Mutating a nanobody against a phage tail protein

The target was a phage tail protein: MATTCRTADGDMLDSLCYHVYGHLLGCVEATLDANPGLADEQQPFRAGLLISFPDMPVVNVEQVRLWD

The starting nanobody, numbered sequentially along its chain, was: QVQLVESGGGSVQAGGSLRLSCAASGSTSSIVTMGWFRQAPGKEREGVAALDVIFDITYYANSVKGRFTVSLDNAKNTVYLQMNSLKPEDTALYYCAASDGPGILRFWRGEADYWGQGTQVTVSA

The predicted pose of the binder on its target:
Amino acid sequence: MATTCRTADGDMLDSLCYHVYGHLLGCVEATLDANPGLADEQQPFRAGLLISFPDMPVVNVEQVRLWD
Amino acid sequence: QVQLVESGGGSVQAGGSLRLSCAASGSTSSIVTMGWFRQAPGKEREGVAALDVIFDITYYANSVKGRFTVSLDNAKNTVYLQMNSLKPEDTALYYCAASDGPGILRFWRGEADYWGQGTQVTVSA
């Protein structure tokens, strides 16, 4: 189920994504895809933008192949 | 160390309202997410409502959406659950939970660092 957030002055998309998902693997890209026009908004954001955060699969942040 | 103490539980008739409170004490400045879970007899614990206290992001179970509201009083380090239009199906032991880590969806899966002892809510037909 998607989660929606209203921005405050000074919000950054990567920070919002981190607080929604708990990680950033693909999260910003997926959120931009789910919110037409958001990529054109200047960051830091102005207050009052509505951002939908799509559901994403659980991601295992221990990616041994990438580290090894 | 964080301690969470729930209050406000009780018995109410269907259609009624209750407000649960969860007071946090101790090293509370590190808390990022707070919320409520519930467990009915013979059922698995489930998420009810959650709040990211930094960005004010909320998340609700579909079964309570529109009826329950989670909110925070920063001055008192207290999260509330306002429960309206209560149904017998809402009968459960309600737990407050909190996490030092970000990720409201991770919290929702039950990845919380601190748990209260629970407060009983009983909704009679």

Every structure and binding outcome described here was computed from a model of the complex, and none was measured.

Trial 1 combined D52Y in CDR2 with L105I in CDR3 and was predicted to weaken binding. In the starting nanobody, Asp52 hydrogen-bonded to target His19, while Leu105 lay against target Val20 and Tyr21 and made a backbone hydrogen bond to Val20. The variant could not be placed reliably, and neither mutation could be singled out. The starting sequence remained the working design.

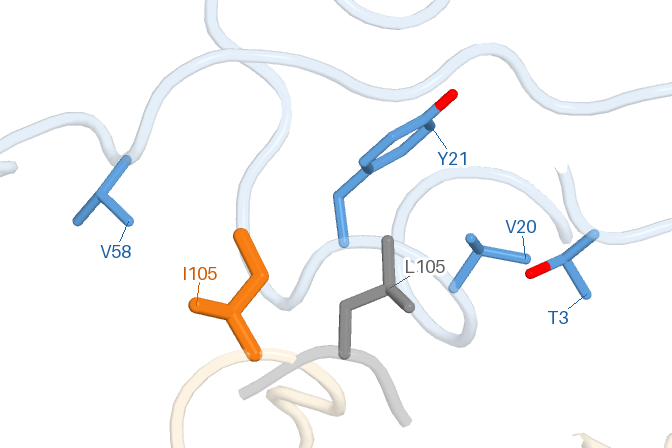
L105I laid onto the earlier pose near target Val20 and Tyr21, with the old side chain gray, the new one orange and target residues blue. Here and below, any dashes link polar atoms that lie close in one sampled model; only those that persist from model to model count as bonds in the text.

Trial 2, F55P in CDR2, scored below the working design. The binder's Phe55 had covered target Asp11, Ser15, Leu16 and His19. No dependable pose emerged with proline, which probably lacked the reach for this patch and may also have distorted the loop.

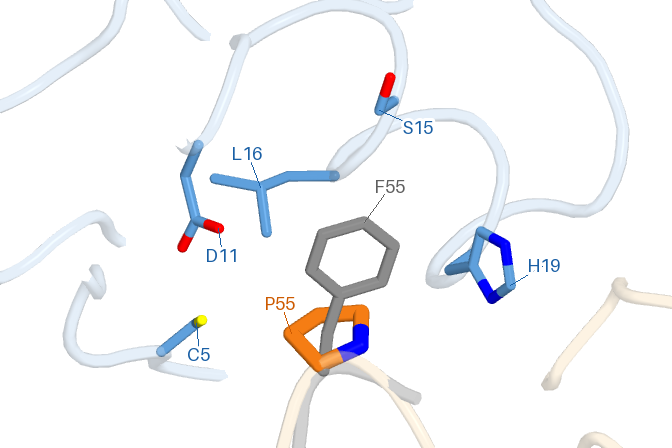
F55P superimposed on the earlier pose, with target Asp11, Ser15, Leu16 and His19.

In trial 3, D52S gave a predicted loss. The complex was too uncertain to show what serine did, but a shorter, neutral side chain would plausibly be a poorer partner for target His19 than the carboxylate had been.

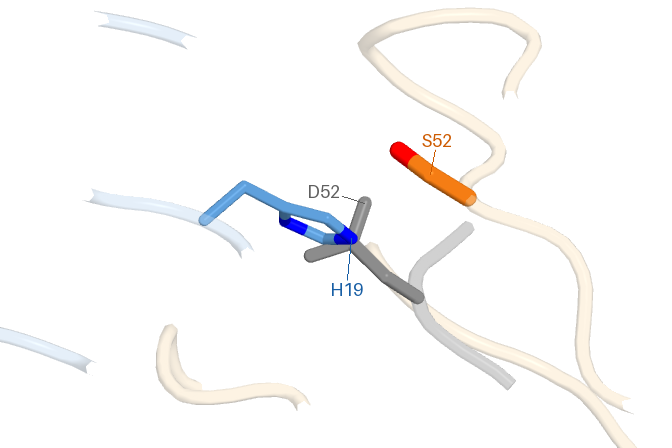
D52S beside target His19.

Trial 4 introduced L105R and R106H in CDR3, and the calculation disfavored the pair. One put a charge where leucine had met target Val20 and Tyr21; the other removed an arginine that hydrogen-bonded to the backbone of target Gly22. Either could have mattered, and the variant's placement was unresolved.

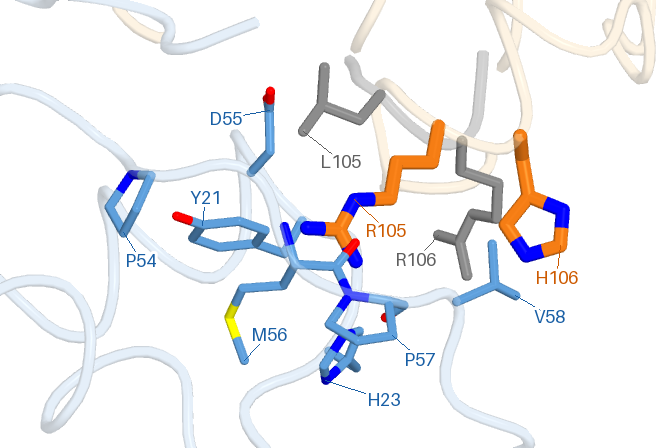
L105R and R106H laid onto the earlier pose, near target Tyr21, His23 and Pro54 through Val58.

Trial 5, F55E, was predicted to weaken binding. There was no trustworthy pose to inspect, but glutamate would have brought a negative charge near target Asp11 and offered little nonpolar surface to target Leu16.

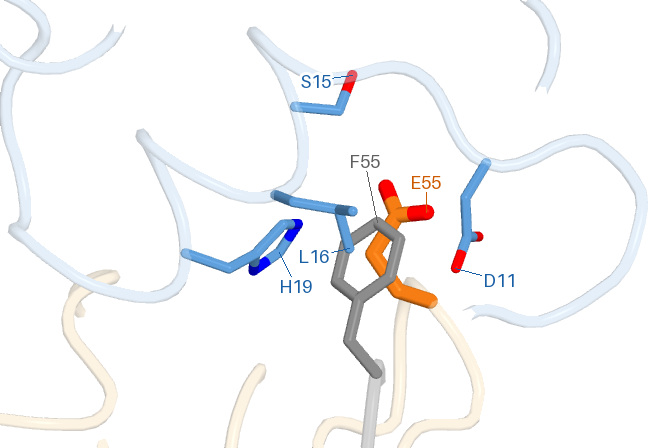
F55E with target Asp11, Ser15, Leu16 and His19.

Trial 6, F55I, scored level with the working design and was not kept. Isoleucine retained target Leu16 and His19 but no longer reached Asp11 or Ser15. The binder's Ile57 also lost its packing against target His19 and Val20, as did its Arg106 against target Gly22. That these losses were tolerated suggested that hydrophobic cover of Leu16 and His19 was the main job of position 55.

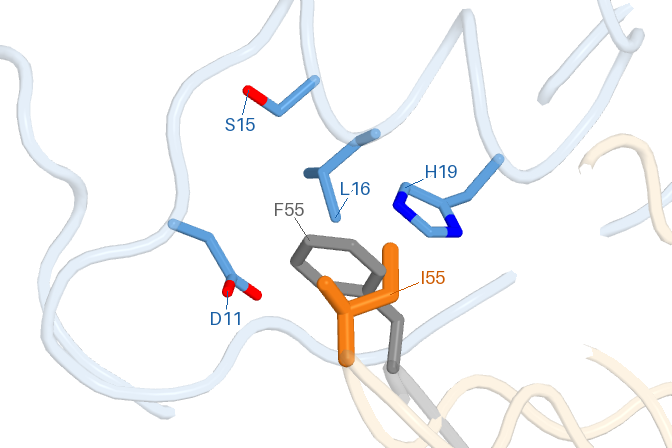
F55I with target Asp11, Ser15, Leu16 and His19.

Trial 7 paired D52G with R109V in CDR3, for a predicted loss. Glycine left no side chain to bond with target His19, whereas the binder's Arg109 had only grazed target Val58. The serine result made position 52 the likelier cause, though a double mutant with no reliable pose could not establish that.

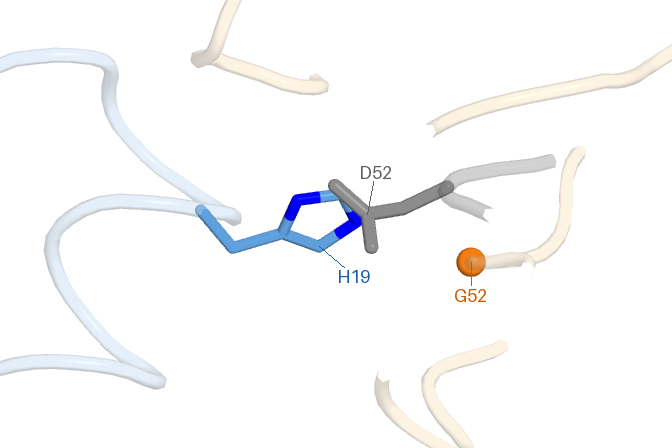
D52G beside target His19.

In trial 8, I57V and Y59F in CDR2 together scored below the working design. The binder's Ile57 had rested against target Cys5, His19 and Val20, and its Tyr59 against target Met1 and Thr3. Both mutations trimmed very little, yet the model could not settle on a complex, so the cause stayed unclear.

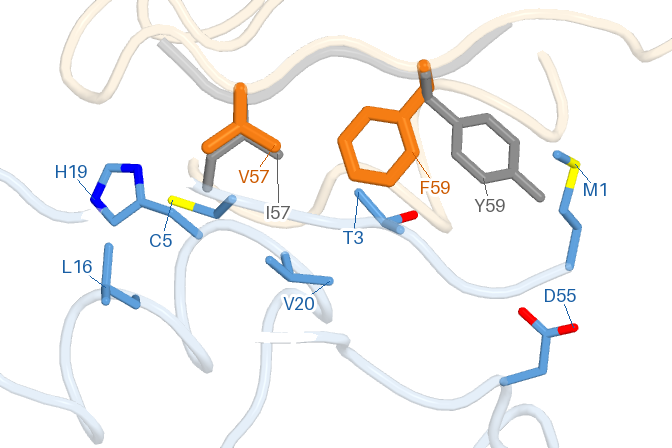
I57V and Y59F superimposed on the earlier pose, with target Met1, Thr3, Cys5, His19 and Val20.

Trial 9 brought together V32F in CDR1 and R106P, and was predicted to strengthen binding greatly. Valine had hardly reached target His19, whereas phenylalanine packed against it. Proline gave up the arginine's hydrogen bond to target Gly22 and sat against target Tyr21. Nearby, the binder's Pro102 traded contact with target His19 for Gly22, and its Gly103 lost a backbone hydrogen bond to His19. Better enclosure of the histidine and a stiffer CDR3 were both plausible explanations, but neither mutation was made alone. Both entered the working design.

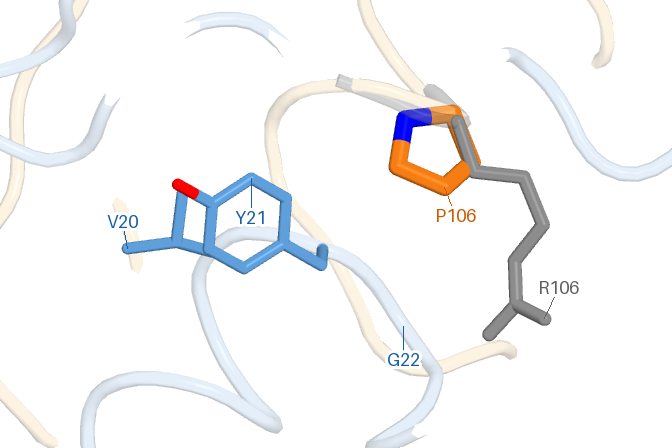
R106P with target Val20, Tyr21 and Gly22.

Trial 10, G103L with I104L in CDR3, was strongly disfavored by the calculation. The binder's Gly103 had skimmed the target from Tyr18 to Gly22, and its Ile104 had made backbone hydrogen bonds to target His19 and Val20. The variant had no credible pose. Perhaps a leucine in place of glycine crowded this close approach of the two backbones, although the change at 104 may have contributed.

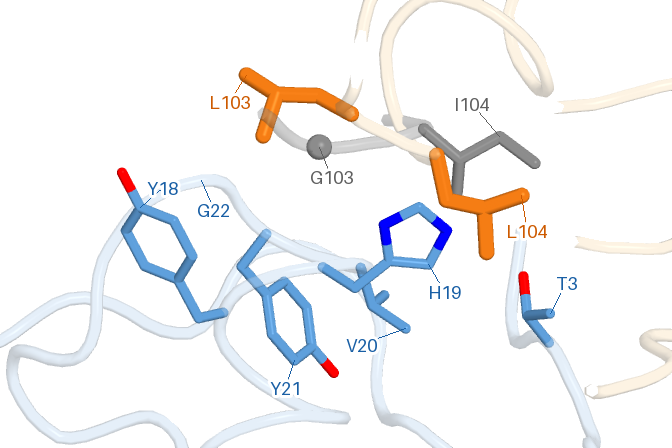
G103L and I104L with target Thr3 and Tyr18 through Gly22.

In trial 11, F32D produced a large predicted loss. Aspartate made only glancing contact with target His19, much as the original valine had. This single mutation supported a real role for the phenyl ring, and suggested that a carboxylate useful to the histidine at position 52 need not suit another side of it.

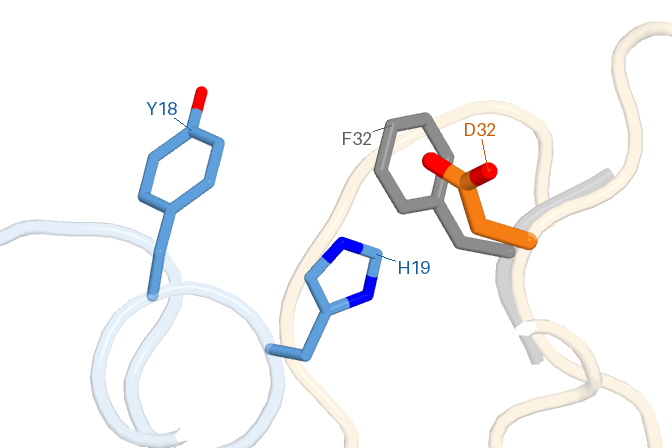
F32D with target Tyr18 and His19.

Trial 12, Y59N, scored above the working design and was carried forward. Tyrosine had by then contacted only target Thr3, while asparagine touched both Met1 and Thr3. Along the same loop, the binder's Asp56 gained packing and a backbone hydrogen bond with target Arg6, and its Ile57 exchanged target His19 for Leu16. Removing the bulky ring may have let CDR2 settle against the target's strand.

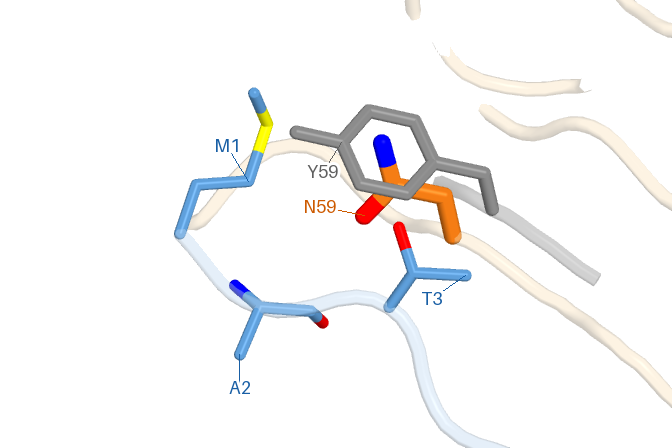
Y59N with target Met1, Ala2 and Thr3.

Trial 13, D52T, was predicted to weaken binding. Threonine lost the hydrogen bond to target His19 and scarcely met that residue, and the binder's Ile54 came away from it too. New hydrogen bonds from binder Asn59, Tyr60 and Asn62 to the backbone of the target's first two residues apparently could not compensate.

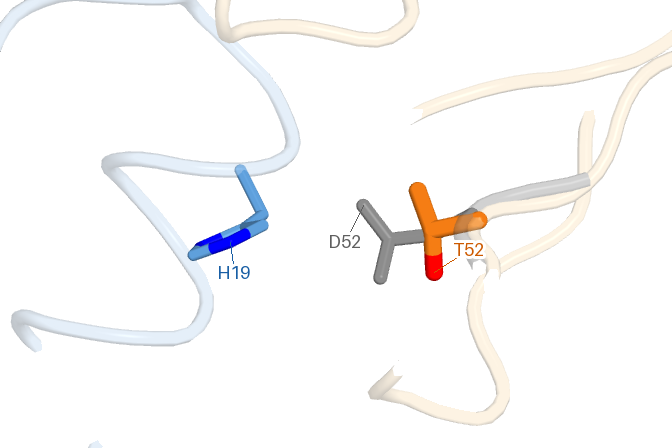
D52T beside target His19.

In trial 14, D56N scored far below the working design. The binder's Asp56 had engaged target Arg6, but asparagine held no lasting contact, and binder Ile57 lost target Leu16. The hydrogen bond had run between backbones, so asparagine could in principle have kept it. Attraction between aspartate and arginine probably held the loop where that bond could form.

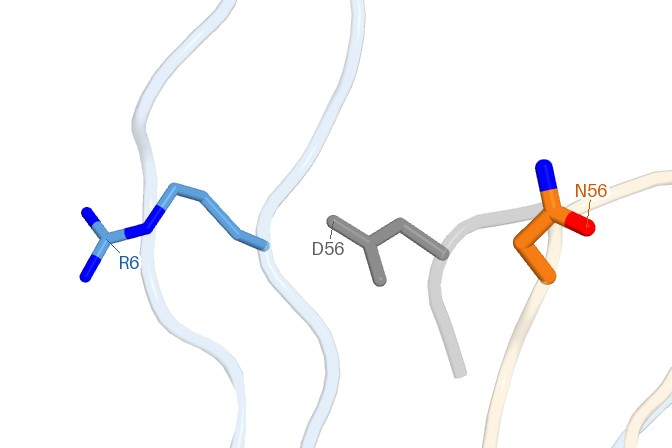
D56N beside target Arg6.

Trial 15 combined N59K with I104V for a predicted gain, and both joined the working design. Lysine kept contact with target Thr3 but let go of Met1. Valine preserved the backbone hydrogen bonds to target His19 and Val20 while dropping isoleucine's packing on Val20. These contacts did not explain the gain or show which mutation supplied it.

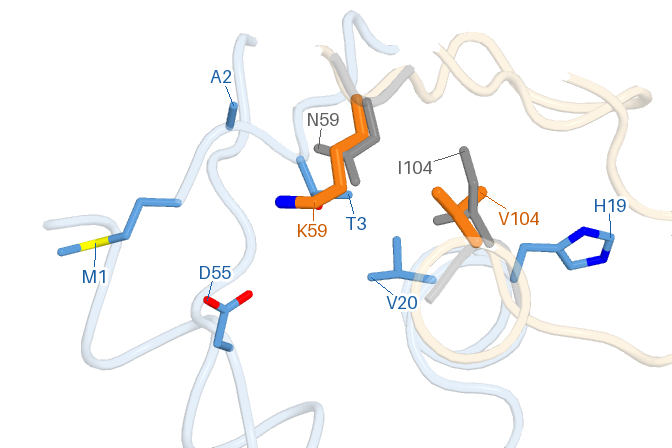
N59K and I104V with target Met1, Thr3, His19, Val20 and Asp55.

Trial 16, R109S, left predicted binding essentially unchanged and was not adopted. The arginine had come to rest against target Val58, and serine made no persistent contact, so this interaction seemed dispensable.

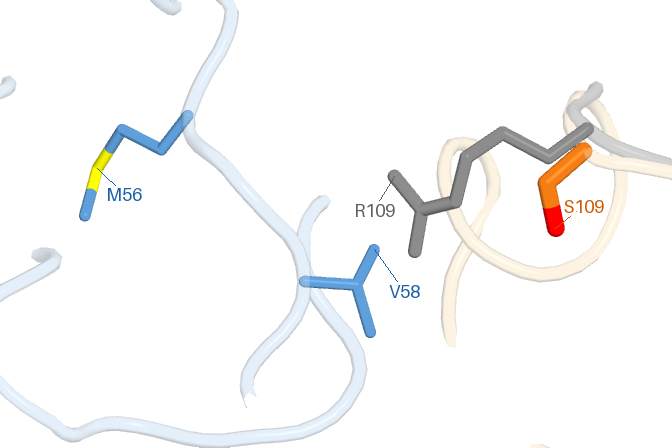
R109S with target Met56 and Val58.

Trial 17, K59D with L105Y, was predicted to weaken binding sharply. Yet aspartate added contact with target Met1 and a hydrogen bond to Thr3. Tyrosine kept leucine's contacts, reached target Met1, Thr3 and Pro54, and hydrogen-bonded to the backbones of target Thr3 and Phe53. The binder's Trp108 also met target Met1, although its Ile57 lost Leu16. The longer contact list did not account for the outcome; the charge reversal or the burial of polar groups may have cost more than the new contacts returned.

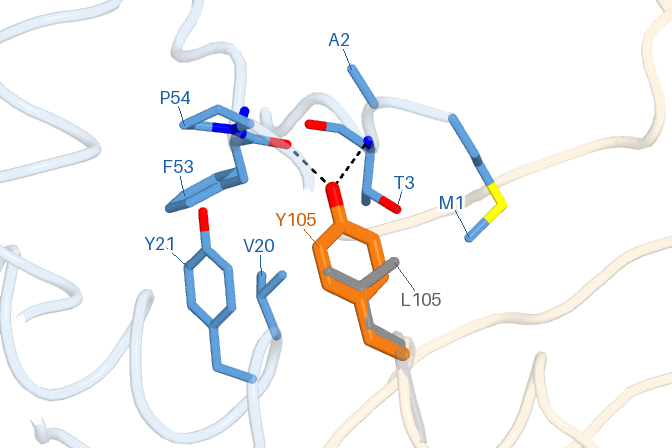
L105Y with target Met1, Thr3, Val20, Tyr21, Phe53 and Pro54.

Trial 18, F55Y, scored about the same as the working design, and phenylalanine stayed. Both rings covered target Asp11, Ser15, Leu16 and His19, and the hydroxyl brought no evident benefit.

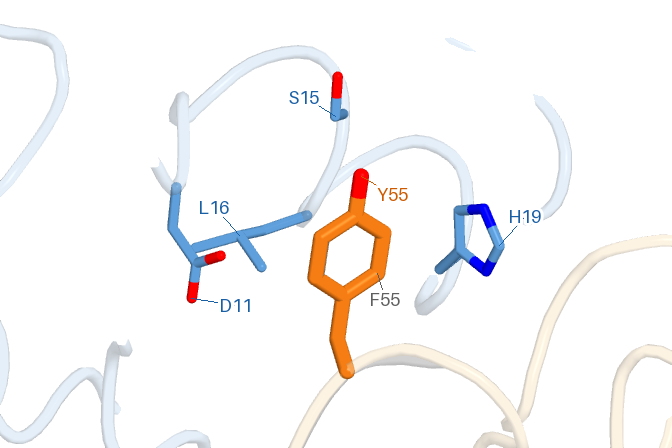
F55Y with target Asp11, Ser15, Leu16 and His19.

The best design overall came from trial 15 and carried V32F, Y59K, I104V and R106P. It scored far above the starting nanobody, with a confidently modelled interface.

Its sequence was: QVQLVESGGGSVQAGGSLRLSCAASGSTSSIFTMGWFRQAPGKEREGVAALDVIFDITKYANSVKGRFTVSLDNAKNTVYLQMNSLKPEDTALYYCAASDGPGVLPFWRGEADYWGQGTQVTVSA

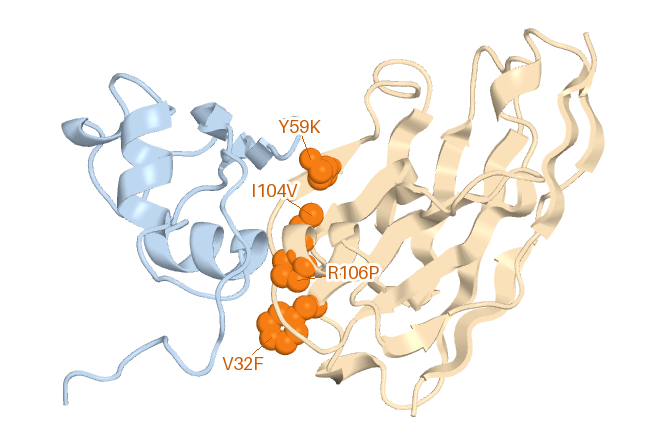
The whole final complex, with the target pale blue, the binder pale orange and the side chains that differ from the start as orange spheres.

The predictions favored a binder that surrounded target His19, with phenylalanine at position 32, aspartate at 52 as a hydrogen-bond partner, and isoleucines at 54 and 57. Binder position 55 needed a sizeable hydrophobic side chain over target Leu16 and His19, and phenylalanine, tyrosine and isoleucine served about equally. Along the target's strand, the favored arrangement set binder Asp56 against Arg6 and paired the backbone of binder Thr58 with Thr4. At binder position 59, asparagine was preferred to tyrosine, and lysine was favored in combination with Val104.

In CDR3, the predictions favored backbone hydrogen bonds from positions 104 and 105 to the target's helix around His19 and Val20, with glycine retained at 103 and binder Leu105 and Pro106 against target Tyr21. They argued against replacing either Asp52 or Asp56 in the binder, placing an acidic residue at 32 or 55, or putting proline at 55. Larger side chains at 103 and 105 also looked unfavorable, although those were tested only alongside other mutations.